# Nanobody substitutions against a DUF1573 domain-containing protein

The target is a DUF1573 domain-containing protein from Cytophagales.

Target sequence: MKQVMKKSLIAVLCSLCTVSFAQQKQPFSTCSAAFIDSKMIVNLFQPTGQCRLSPKASGELTVKTIALSSTESKPLNKIPFTVAIRDKATNTLHMYSRKPMCQIPVQRVLANCKKGDNIVLLTVSNRYALPHNEILVK

Starting nanobody sequence: QVQLVESGGGLVQPGGSLRLSCAASGFTLSEDMMIWVRQAPGKGPEWIAYIMYKYIYFRDDSTKGRFTISRDNAKNTLYLQMTSLKPEDTALYYCARNGSTEYGETYRGPGTQVTVSS

Here is the predicted structure of the unmutated complex.
Amino acid sequence: MKQVMKKSLIAVLCSLCTVSFAQQKQPFSTCSAAFIDSKMIVNLFQPTGQCRLSPKASGELTVKTIALSSTESKPLNKIPFTVAIRDKATNTLHMYSRKPMCQIPVQRVLANCKKGDNIVLLTVSNRYALPHNEILVK
Amino acid sequence: QVQLVESGGGLVQPGGSLRLSCAASGFTLSEDMMIWVRQAPGKGPEWIAYIMYKYIYFRDDSTKGRFTISRDNAKNTLYLQMTSLKPEDTALYYCARNGSTEYGETYRGPGTQVTVSS
């Protein structure tokens, strides 16, 4: 799903990504987003955007850098990430895998989730922001 | 073999500060999700904070405002800086390496005792 945003909203979201990395003393130059195949998971690429997936979703889960314009958000390059699962009932985090990956069939992660859990995506490099890094399993 | 050894506990007056250390061996601490946990007498274990890469999560706002989790990758050591300590913070504090769905087991250290009393 290609997301169309006003120029001012795109600039604000990229600024929020940059602010997220300021505490790590590296210049942040690139936003990223989570995808299933070619479709961005977040419903609207804005600070209030939400990431949700059905427990029955399938396809390749990736995190990609994005190029933003007034009319679109274009995926560019896959970046490494790890996956954790936040348990709804206890609010505890459990690692899905210890090794970073660039892609994973999302159904493999979902098989370890219950309705209401969050899939938590953790980007390895401090150079990339992932402002929508949690996906609610509904 | 994996080993976690905590230190820095002790007796402190209310309002005081302590820095706990967790020295790790047998694995690279910065590549795993690490946890600080405490267990007060007669109570179940209570996680305090998780750290993985640049991501830090606290269980609640009361400890978030008083406690800071960090690590030194060169020393393979995890830290918990505690300030404004209260009697209810009295507990055995230990660090743990979070298990993964792929690999299973969470491993913990033996812990270090923190006692807050006048």

All structures and binding changes here are computed, not measured, and reflect how a structure prediction model rates each variant's interface.

## Round 1: p.Met52Phe

The starting nanobody is the first template, the best design so far on which each substitution is made. Its Met52, in CDR2, rests against target Met95 and Leu122 and is changed to phenylalanine.

Predicted binding is sharply reduced, and the template stays. The variant cannot be placed on the target with confidence. Both side chains are hydrophobic, so the likely problem is shape: a rigid ring may not fit where flexible methionine does.

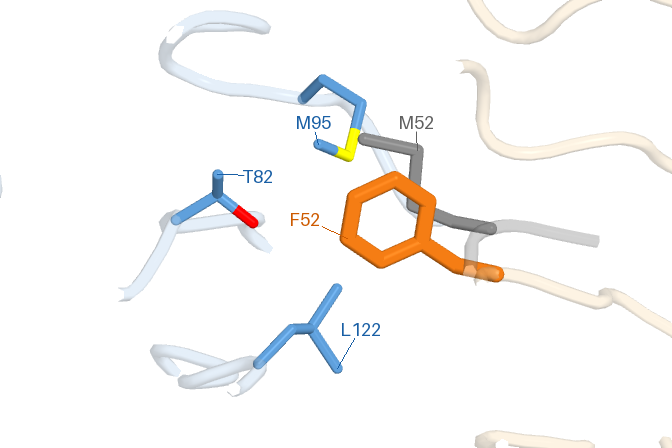
p.Met52Phe near target Thr82, Met95 and Leu122, with the old side chain gray, the new one orange and target residues blue. Each close-up shows one of several predicted models, with close polar atoms joined by dashes; some don't hold up in repeat predictions, and the text doesn't count them.

## Round 2: p.Arg97Lys

Binder Arg97, at the base of CDR3, lies against target Arg98 although both are positive. Lysine keeps the charge on a smaller end group.

The result is a large reduction in predicted binding, with no reliable bound arrangement to inspect. Positive charge alone appears insufficient, which suggests that arginine's reach or its flat, hydrogen-bonding guanidinium group matters.

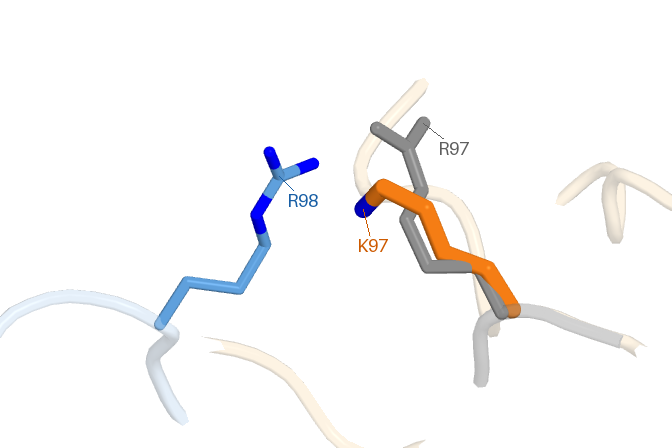
p.Arg97Lys overlaid on the template's pose, beside target Arg98.

## Round 3: p.Arg97Ala

Alanine at binder position 97 removes both the like charge next to target Arg98 and most of the side chain touching it.

Predicted binding is again greatly reduced, and the modelled complex is uncertain. Any relief from repulsion seems to be outweighed by the loss of arginine, which may help support the CDR3 loop.

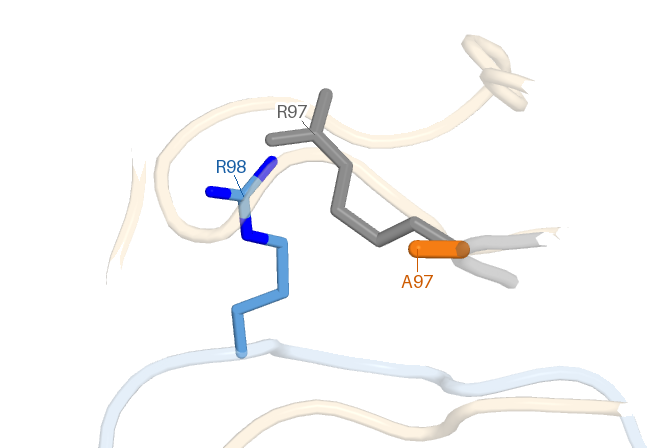
p.Arg97Ala superimposed on the template's pose, with target Arg98.

## Round 4: p.Arg97Asp

This substitution reverses the charge of binder Arg97, putting a short, negative aspartate opposite target Arg98.

Predicted binding is reduced by a wide margin, so arginine stays. No dependable pose emerges in which to look for a salt bridge. Charge complementarity probably cannot replace what arginine contributes structurally.

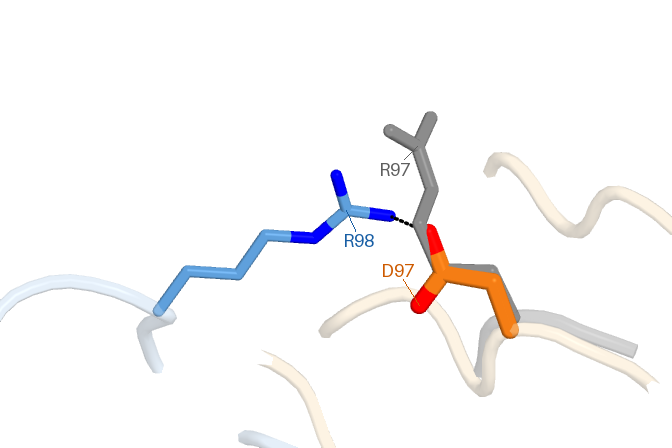
p.Arg97Asp and target Arg98.

## Round 5: p.Thr101Ile

Binder Thr101 in CDR3 becomes isoleucine. The threonine pairs backbone to backbone with target Met95, also hydrogen bonds to that backbone through its side chain, and touches target Tyr96.

Predicted binding is improved, and this variant becomes the template. Ile101 gives up the hydroxyl bond but keeps the backbone pairing and the Tyr96 contact, and it now reaches target Asn112. Isoleucine is beta-branched like threonine, so it plausibly preserves the extended backbone while offering more packing surface.

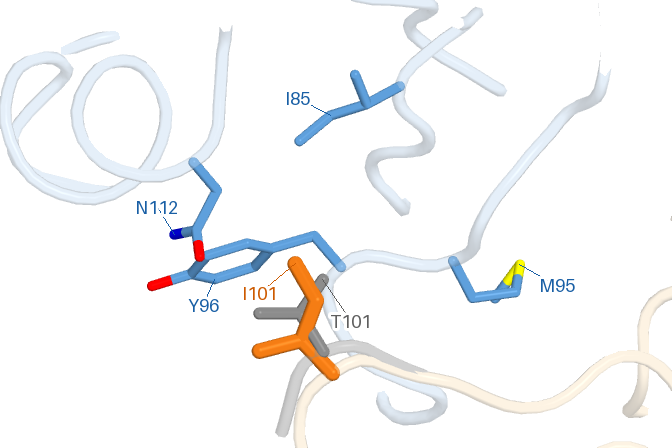
p.Thr101Ile among target Ile85, Met95, Tyr96 and Asn112.

## Round 6: p.Tyr57Trp

In the current template, CDR2 Tyr57 lies on target Leu93 and Leu122 and hydrogen bonds to target Asn133. Tryptophan puts a larger ring system there.

Predicted binding is essentially unchanged, and the template keeps tyrosine. Trp57 retains the leucine contacts without the Asn133 bond, while binder Glu102 gains a backbone pairing with target Tyr96. These changes may offset each other, or aromatic cover for the leucines may be what counts most.

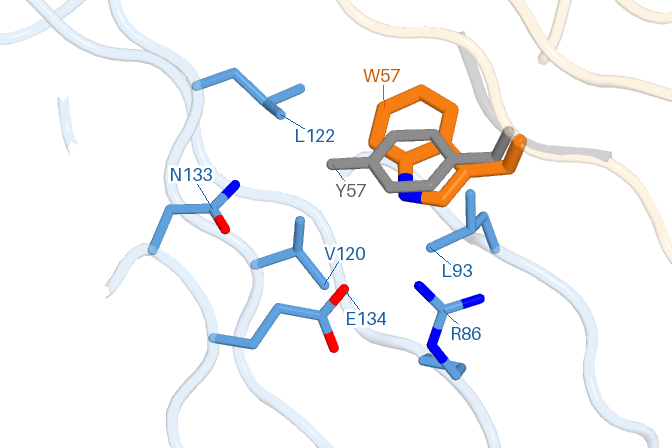
p.Tyr57Trp with nearby target residues, including Arg86, Leu93, Leu122 and Asn133.

## Round 7: p.Tyr50Ile

Binder Tyr50 in CDR2 both leans on target Leu93 and hydrogen bonds to its backbone. Here it is replaced by isoleucine.

A steep reduction in predicted binding follows, and the substitution is dropped. The model finds no convincing placement for the variant. Isoleucine is shorter and has no hydroxyl, so it probably cannot supply tyrosine's combination of packing and backbone recognition.

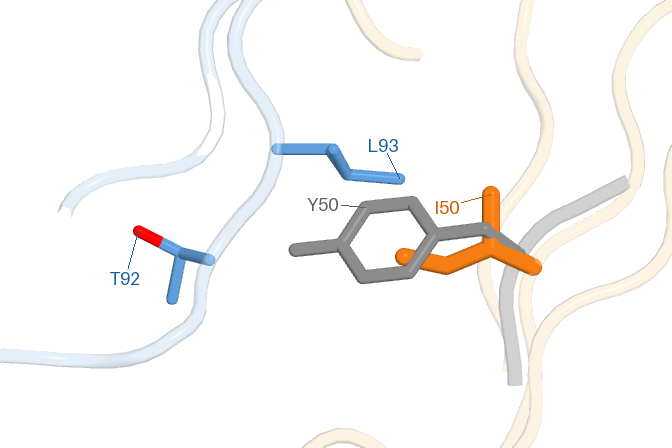
p.Tyr50Ile laid onto the template's pose, near target Thr92 and Leu93.

## Round 8: p.Lys54Arg

Arginine replaces CDR2 Lys54, which hydrogen bonds to the target's Thr123 side chain and the backbones of Ser125 and Tyr128, and touches Asn126.

The substitution improves predicted binding and is carried forward. Arg54 keeps those contacts and adds a bond to the target Thr123 backbone. Elsewhere, binder Asn98 meets target Met95, and binder Glu102 pairs backbones with target Tyr96. The branched guanidinium likely suits a loop with exposed carbonyl oxygens, though the CDR3 adjustments may also contribute.

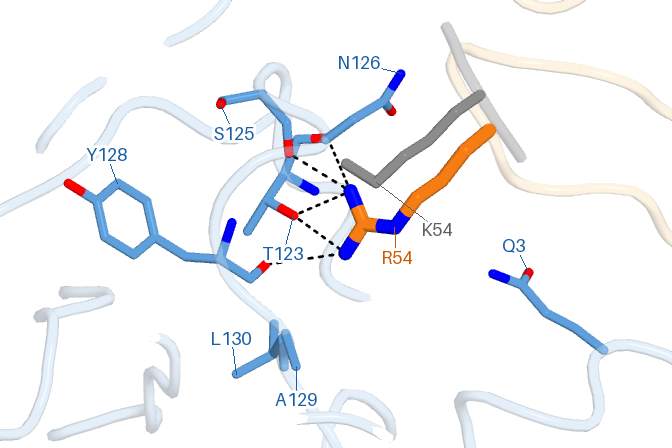
p.Lys54Arg beside target residues including Thr123, Ser125, Asn126 and Tyr128.

## Round 9: p.Tyr103Asp

Binder Tyr103 in CDR3 has no consistent contact with the target. It is changed to aspartate.

Predicted binding is improved, and Asp103 joins the template. The new carboxylate forms a salt bridge with target Arg98, the likely source of the gain. Compared with round 4, the same kind of side chain is offered to the same partner, but from a position that leaves binder Arg97 intact.

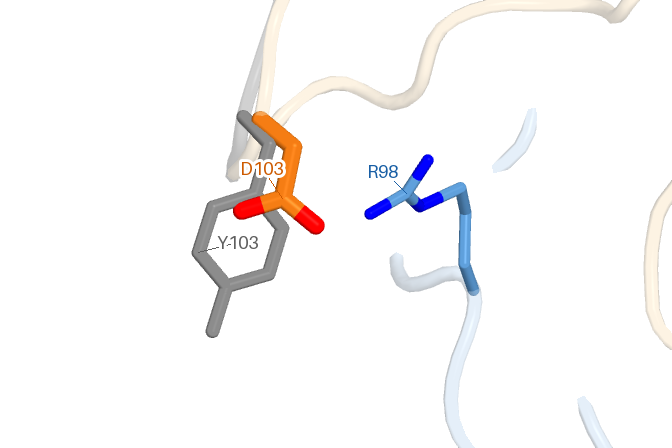
p.Tyr103Asp and target Arg98.

## Round 10: p.Gly99Val

Gly99 in the binder's CDR3 only grazes target Met95. Valine adds a branched hydrophobic side chain at this spot.

Predicted binding is reduced, so glycine is retained. Val99 makes just marginal contact with target His94 and Met95, and the contacts do not explain the loss. One possibility is that the loop needs glycine's backbone freedom.

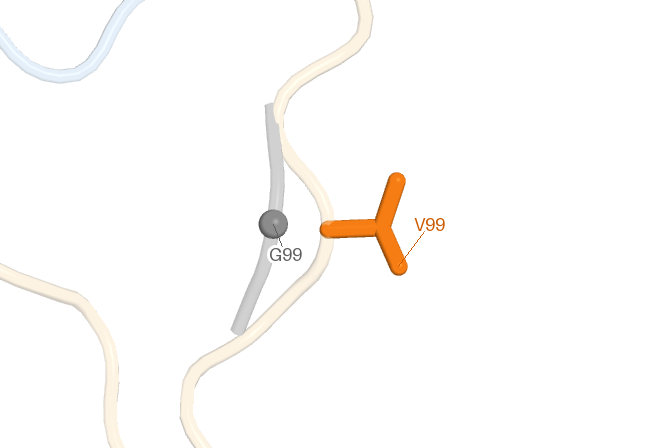
p.Gly99Val, with no target residue close enough to be drawn.

## Round 11: p.Asp32Glu

Binder Asp32 in CDR1 forms a salt bridge with target Arg98. Glutamate carries the same charge one methylene farther out.

This leaves predicted binding about unchanged, and Asp32 stays in the template. Glu32 makes the same salt bridge, presumably because the long target arginine can adjust to either acid.

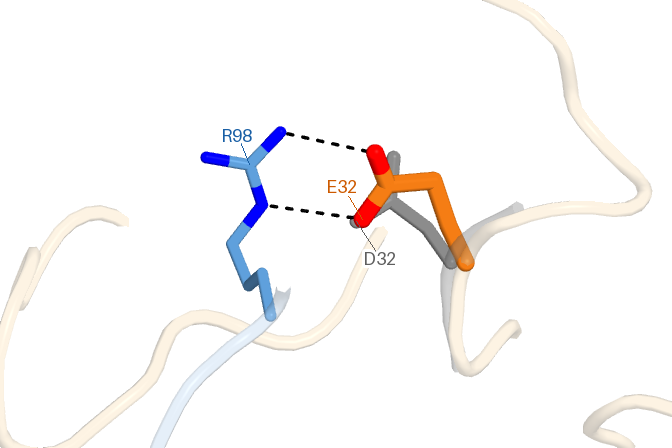
p.Asp32Glu next to target Arg98.

## Round 12: p.Ile101Ala

Binder Ile101, which pairs with the backbone of target Met95 and contacts target Tyr96 and Asn112, is trimmed to alanine.

With alanine, predicted binding is reduced, and the template keeps isoleucine. Ala101 holds the Met95 pairing and the Tyr96 contact but no longer reaches Asn112. Binder Glu102 also loses its backbone pairing with target Tyr96, while the backbone of binder Asn98 gains a bond to target Arg98. Together with round 5, this suggests that enough bulk to reach Asn112 is useful.

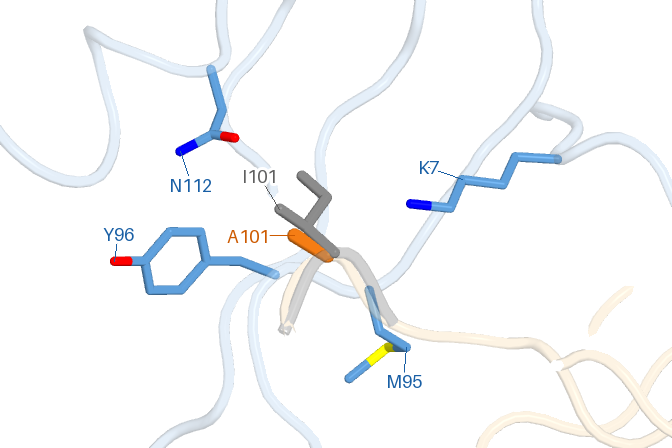
p.Ile101Ala with the old binder overlaid on the new pose, near target Lys7, Met95, Tyr96 and Asn112.

## Round 13: p.Met52Trp

Binder Met52 now sits against target Thr82, Met95 and Leu122. This round exchanges it for tryptophan.

Predicted binding is strongly reduced, and methionine stays. Trp52 touches target Thr82, Val83, Ala84 and Leu122 but leaves Met95. Its neighbours shift too: binder Tyr53 loses contact with target Thr123, and binder Arg54 loses its bond to the target Ser125 backbone. Binder Tyr55 trades its Thr123 backbone bond for contacts with target Arg86, Leu93 and Val120. The bulky ring seems to displace CDR2, in line with the phenylalanine result.

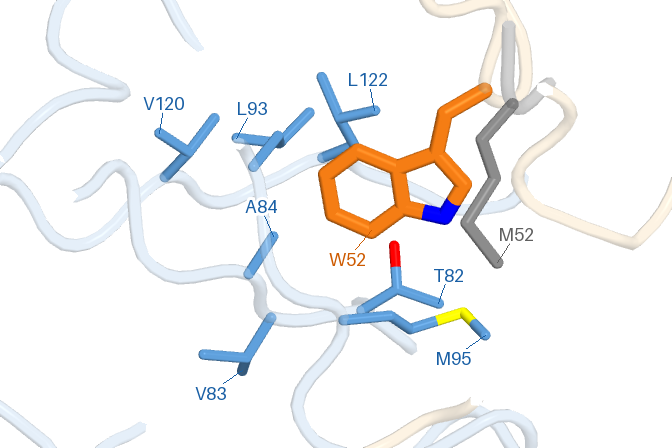
p.Met52Trp among target residues including Thr82, Val83, Ala84, Met95 and Leu122.

## Round 14: p.Tyr53Ile

Isoleucine takes the place of CDR2 Tyr53, whose side chain spreads across target Thr82, Leu122, Thr123 and Val124.

The variant shows much reduced predicted binding and is set aside. Its position on the target is too uncertain to read contacts from. A compact, branched side chain probably cannot cover the patch that the flat ring spans.

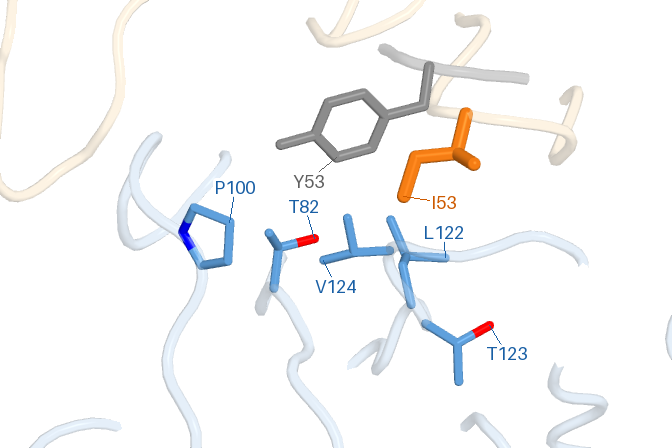
p.Tyr53Ile with target Thr82, Pro100, Leu122, Thr123 and Val124.

## Round 15: p.Arg97Glu

Binder Arg97 still sits close to the like charge of target Arg98. It is changed to glutamate, an acid with more reach than aspartate.

Predicted binding is heavily reduced, leaving the template as it is. Glu97 does form a salt bridge with target Arg98, and the backbone of binder Glu105 bonds to that residue too, but binder Met52 loses contact with target Met95. An attractive local pair may come at the cost of how the binder's loops sit overall.

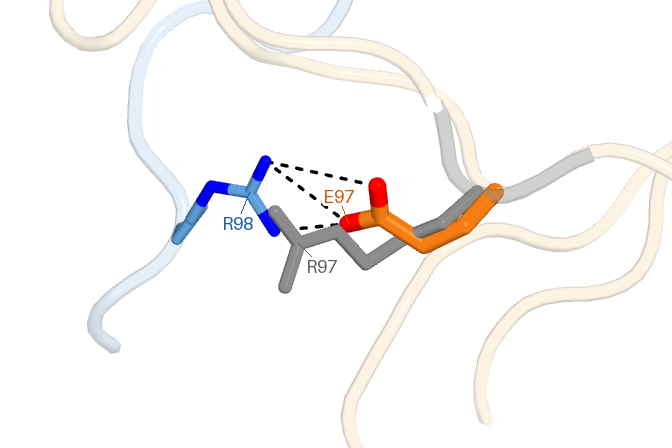
p.Arg97Glu beside target Arg98.

## Round 16: p.Arg97Tyr

Tyrosine replaces binder Arg97, giving target Arg98 a large, neutral neighbour instead of a positive one.

Here too, predicted binding is greatly reduced, and arginine is kept. Tyr97 rests against target Arg98 and hydrogen bonds to it, while binder Tyr57 comes away from target Leu122. These contacts hardly account for so large a drop. A loop-supporting role specific to arginine would fit the lysine, alanine, aspartate, glutamate and tyrosine results, but remains an inference.

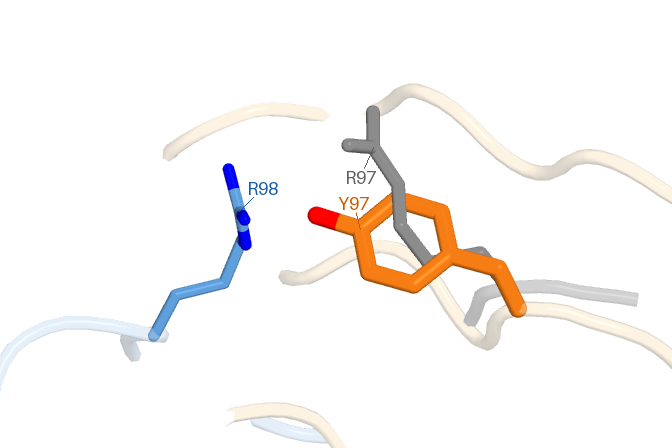
p.Arg97Tyr and target Arg98.

## Round 17: p.Tyr55Met

CDR2 Tyr55 contacts target Leu122 and Thr123, and hydrogen bonds to both the backbone and side chain of Thr123. It becomes methionine.

The reduction in predicted binding is large, and tyrosine stays. Met55 keeps only the Leu122 contact, and neighbouring binder Arg54 loses its bonds to target Thr123 and the Ser125 backbone. Tyr55 likely anchors this turn and helps position Arg54.

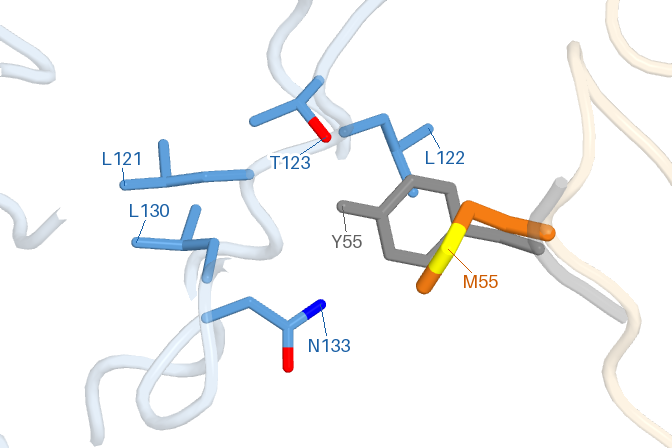
p.Tyr55Met near target Leu121, Leu122, Thr123, Leu130 and Asn133.

## The best design and what the predictions favor

The best design is the template from round 9, carrying p.Thr101Ile, p.Lys54Arg and p.Tyr103Asp. Its predicted binding is greatly improved over the start, and its interface is modelled with confidence.

Final sequence: QVQLVESGGGLVQPGGSLRLSCAASGFTLSEDMMIWVRQAPGKGPEWIAYIMYRYIYFRDDSTKGRFTISRDNAKNTLYLQMTSLKPEDTALYYCARNGSIEDGETYRGPGTQVTVSS

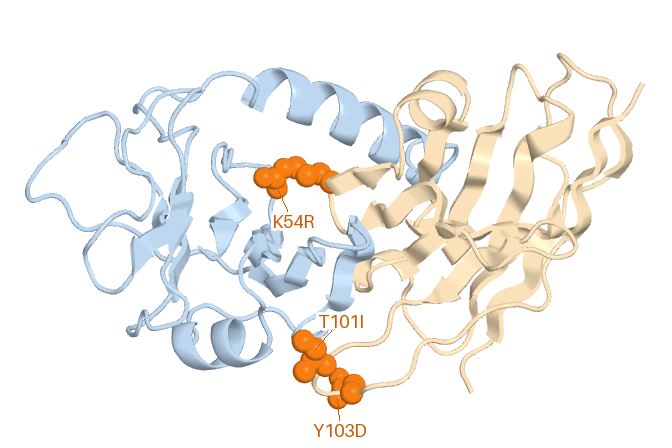
The final complex, with the target pale blue, the binder pale orange and side chains that differ from the start as orange spheres.

The predictions favor a binder that covers the target's hydrophobic Leu93, Met95 and Leu122 and hydrogen bonds to the backbone nearby. CDR2 does much of this, with tyrosines at 50, 53 and 55, a flexible methionine at 52, and arginine at 54 facing target Thr123 and Ser125. Position 57 accepts tyrosine or tryptophan. Binder Met33, Trp47, Asn98 and Ser100 also make contact, but their preferences are untested.

In CDR3, the favored arrangement pairs the backbones of binder 101 and 102 with target Met95 and Tyr96, with isoleucine at 101 reaching target Asn112. Target Arg98 is best met by aspartate at binder 103 and either acid at 32.

The predictions argue against aromatic bulk at binder 52, aliphatic replacements for Tyr50, Tyr53 or Tyr55, and valine in place of Gly99. They also favor keeping binder Arg97 despite its positive neighbour, since every replacement tried sharply reduces predicted binding, even one that forms a salt bridge.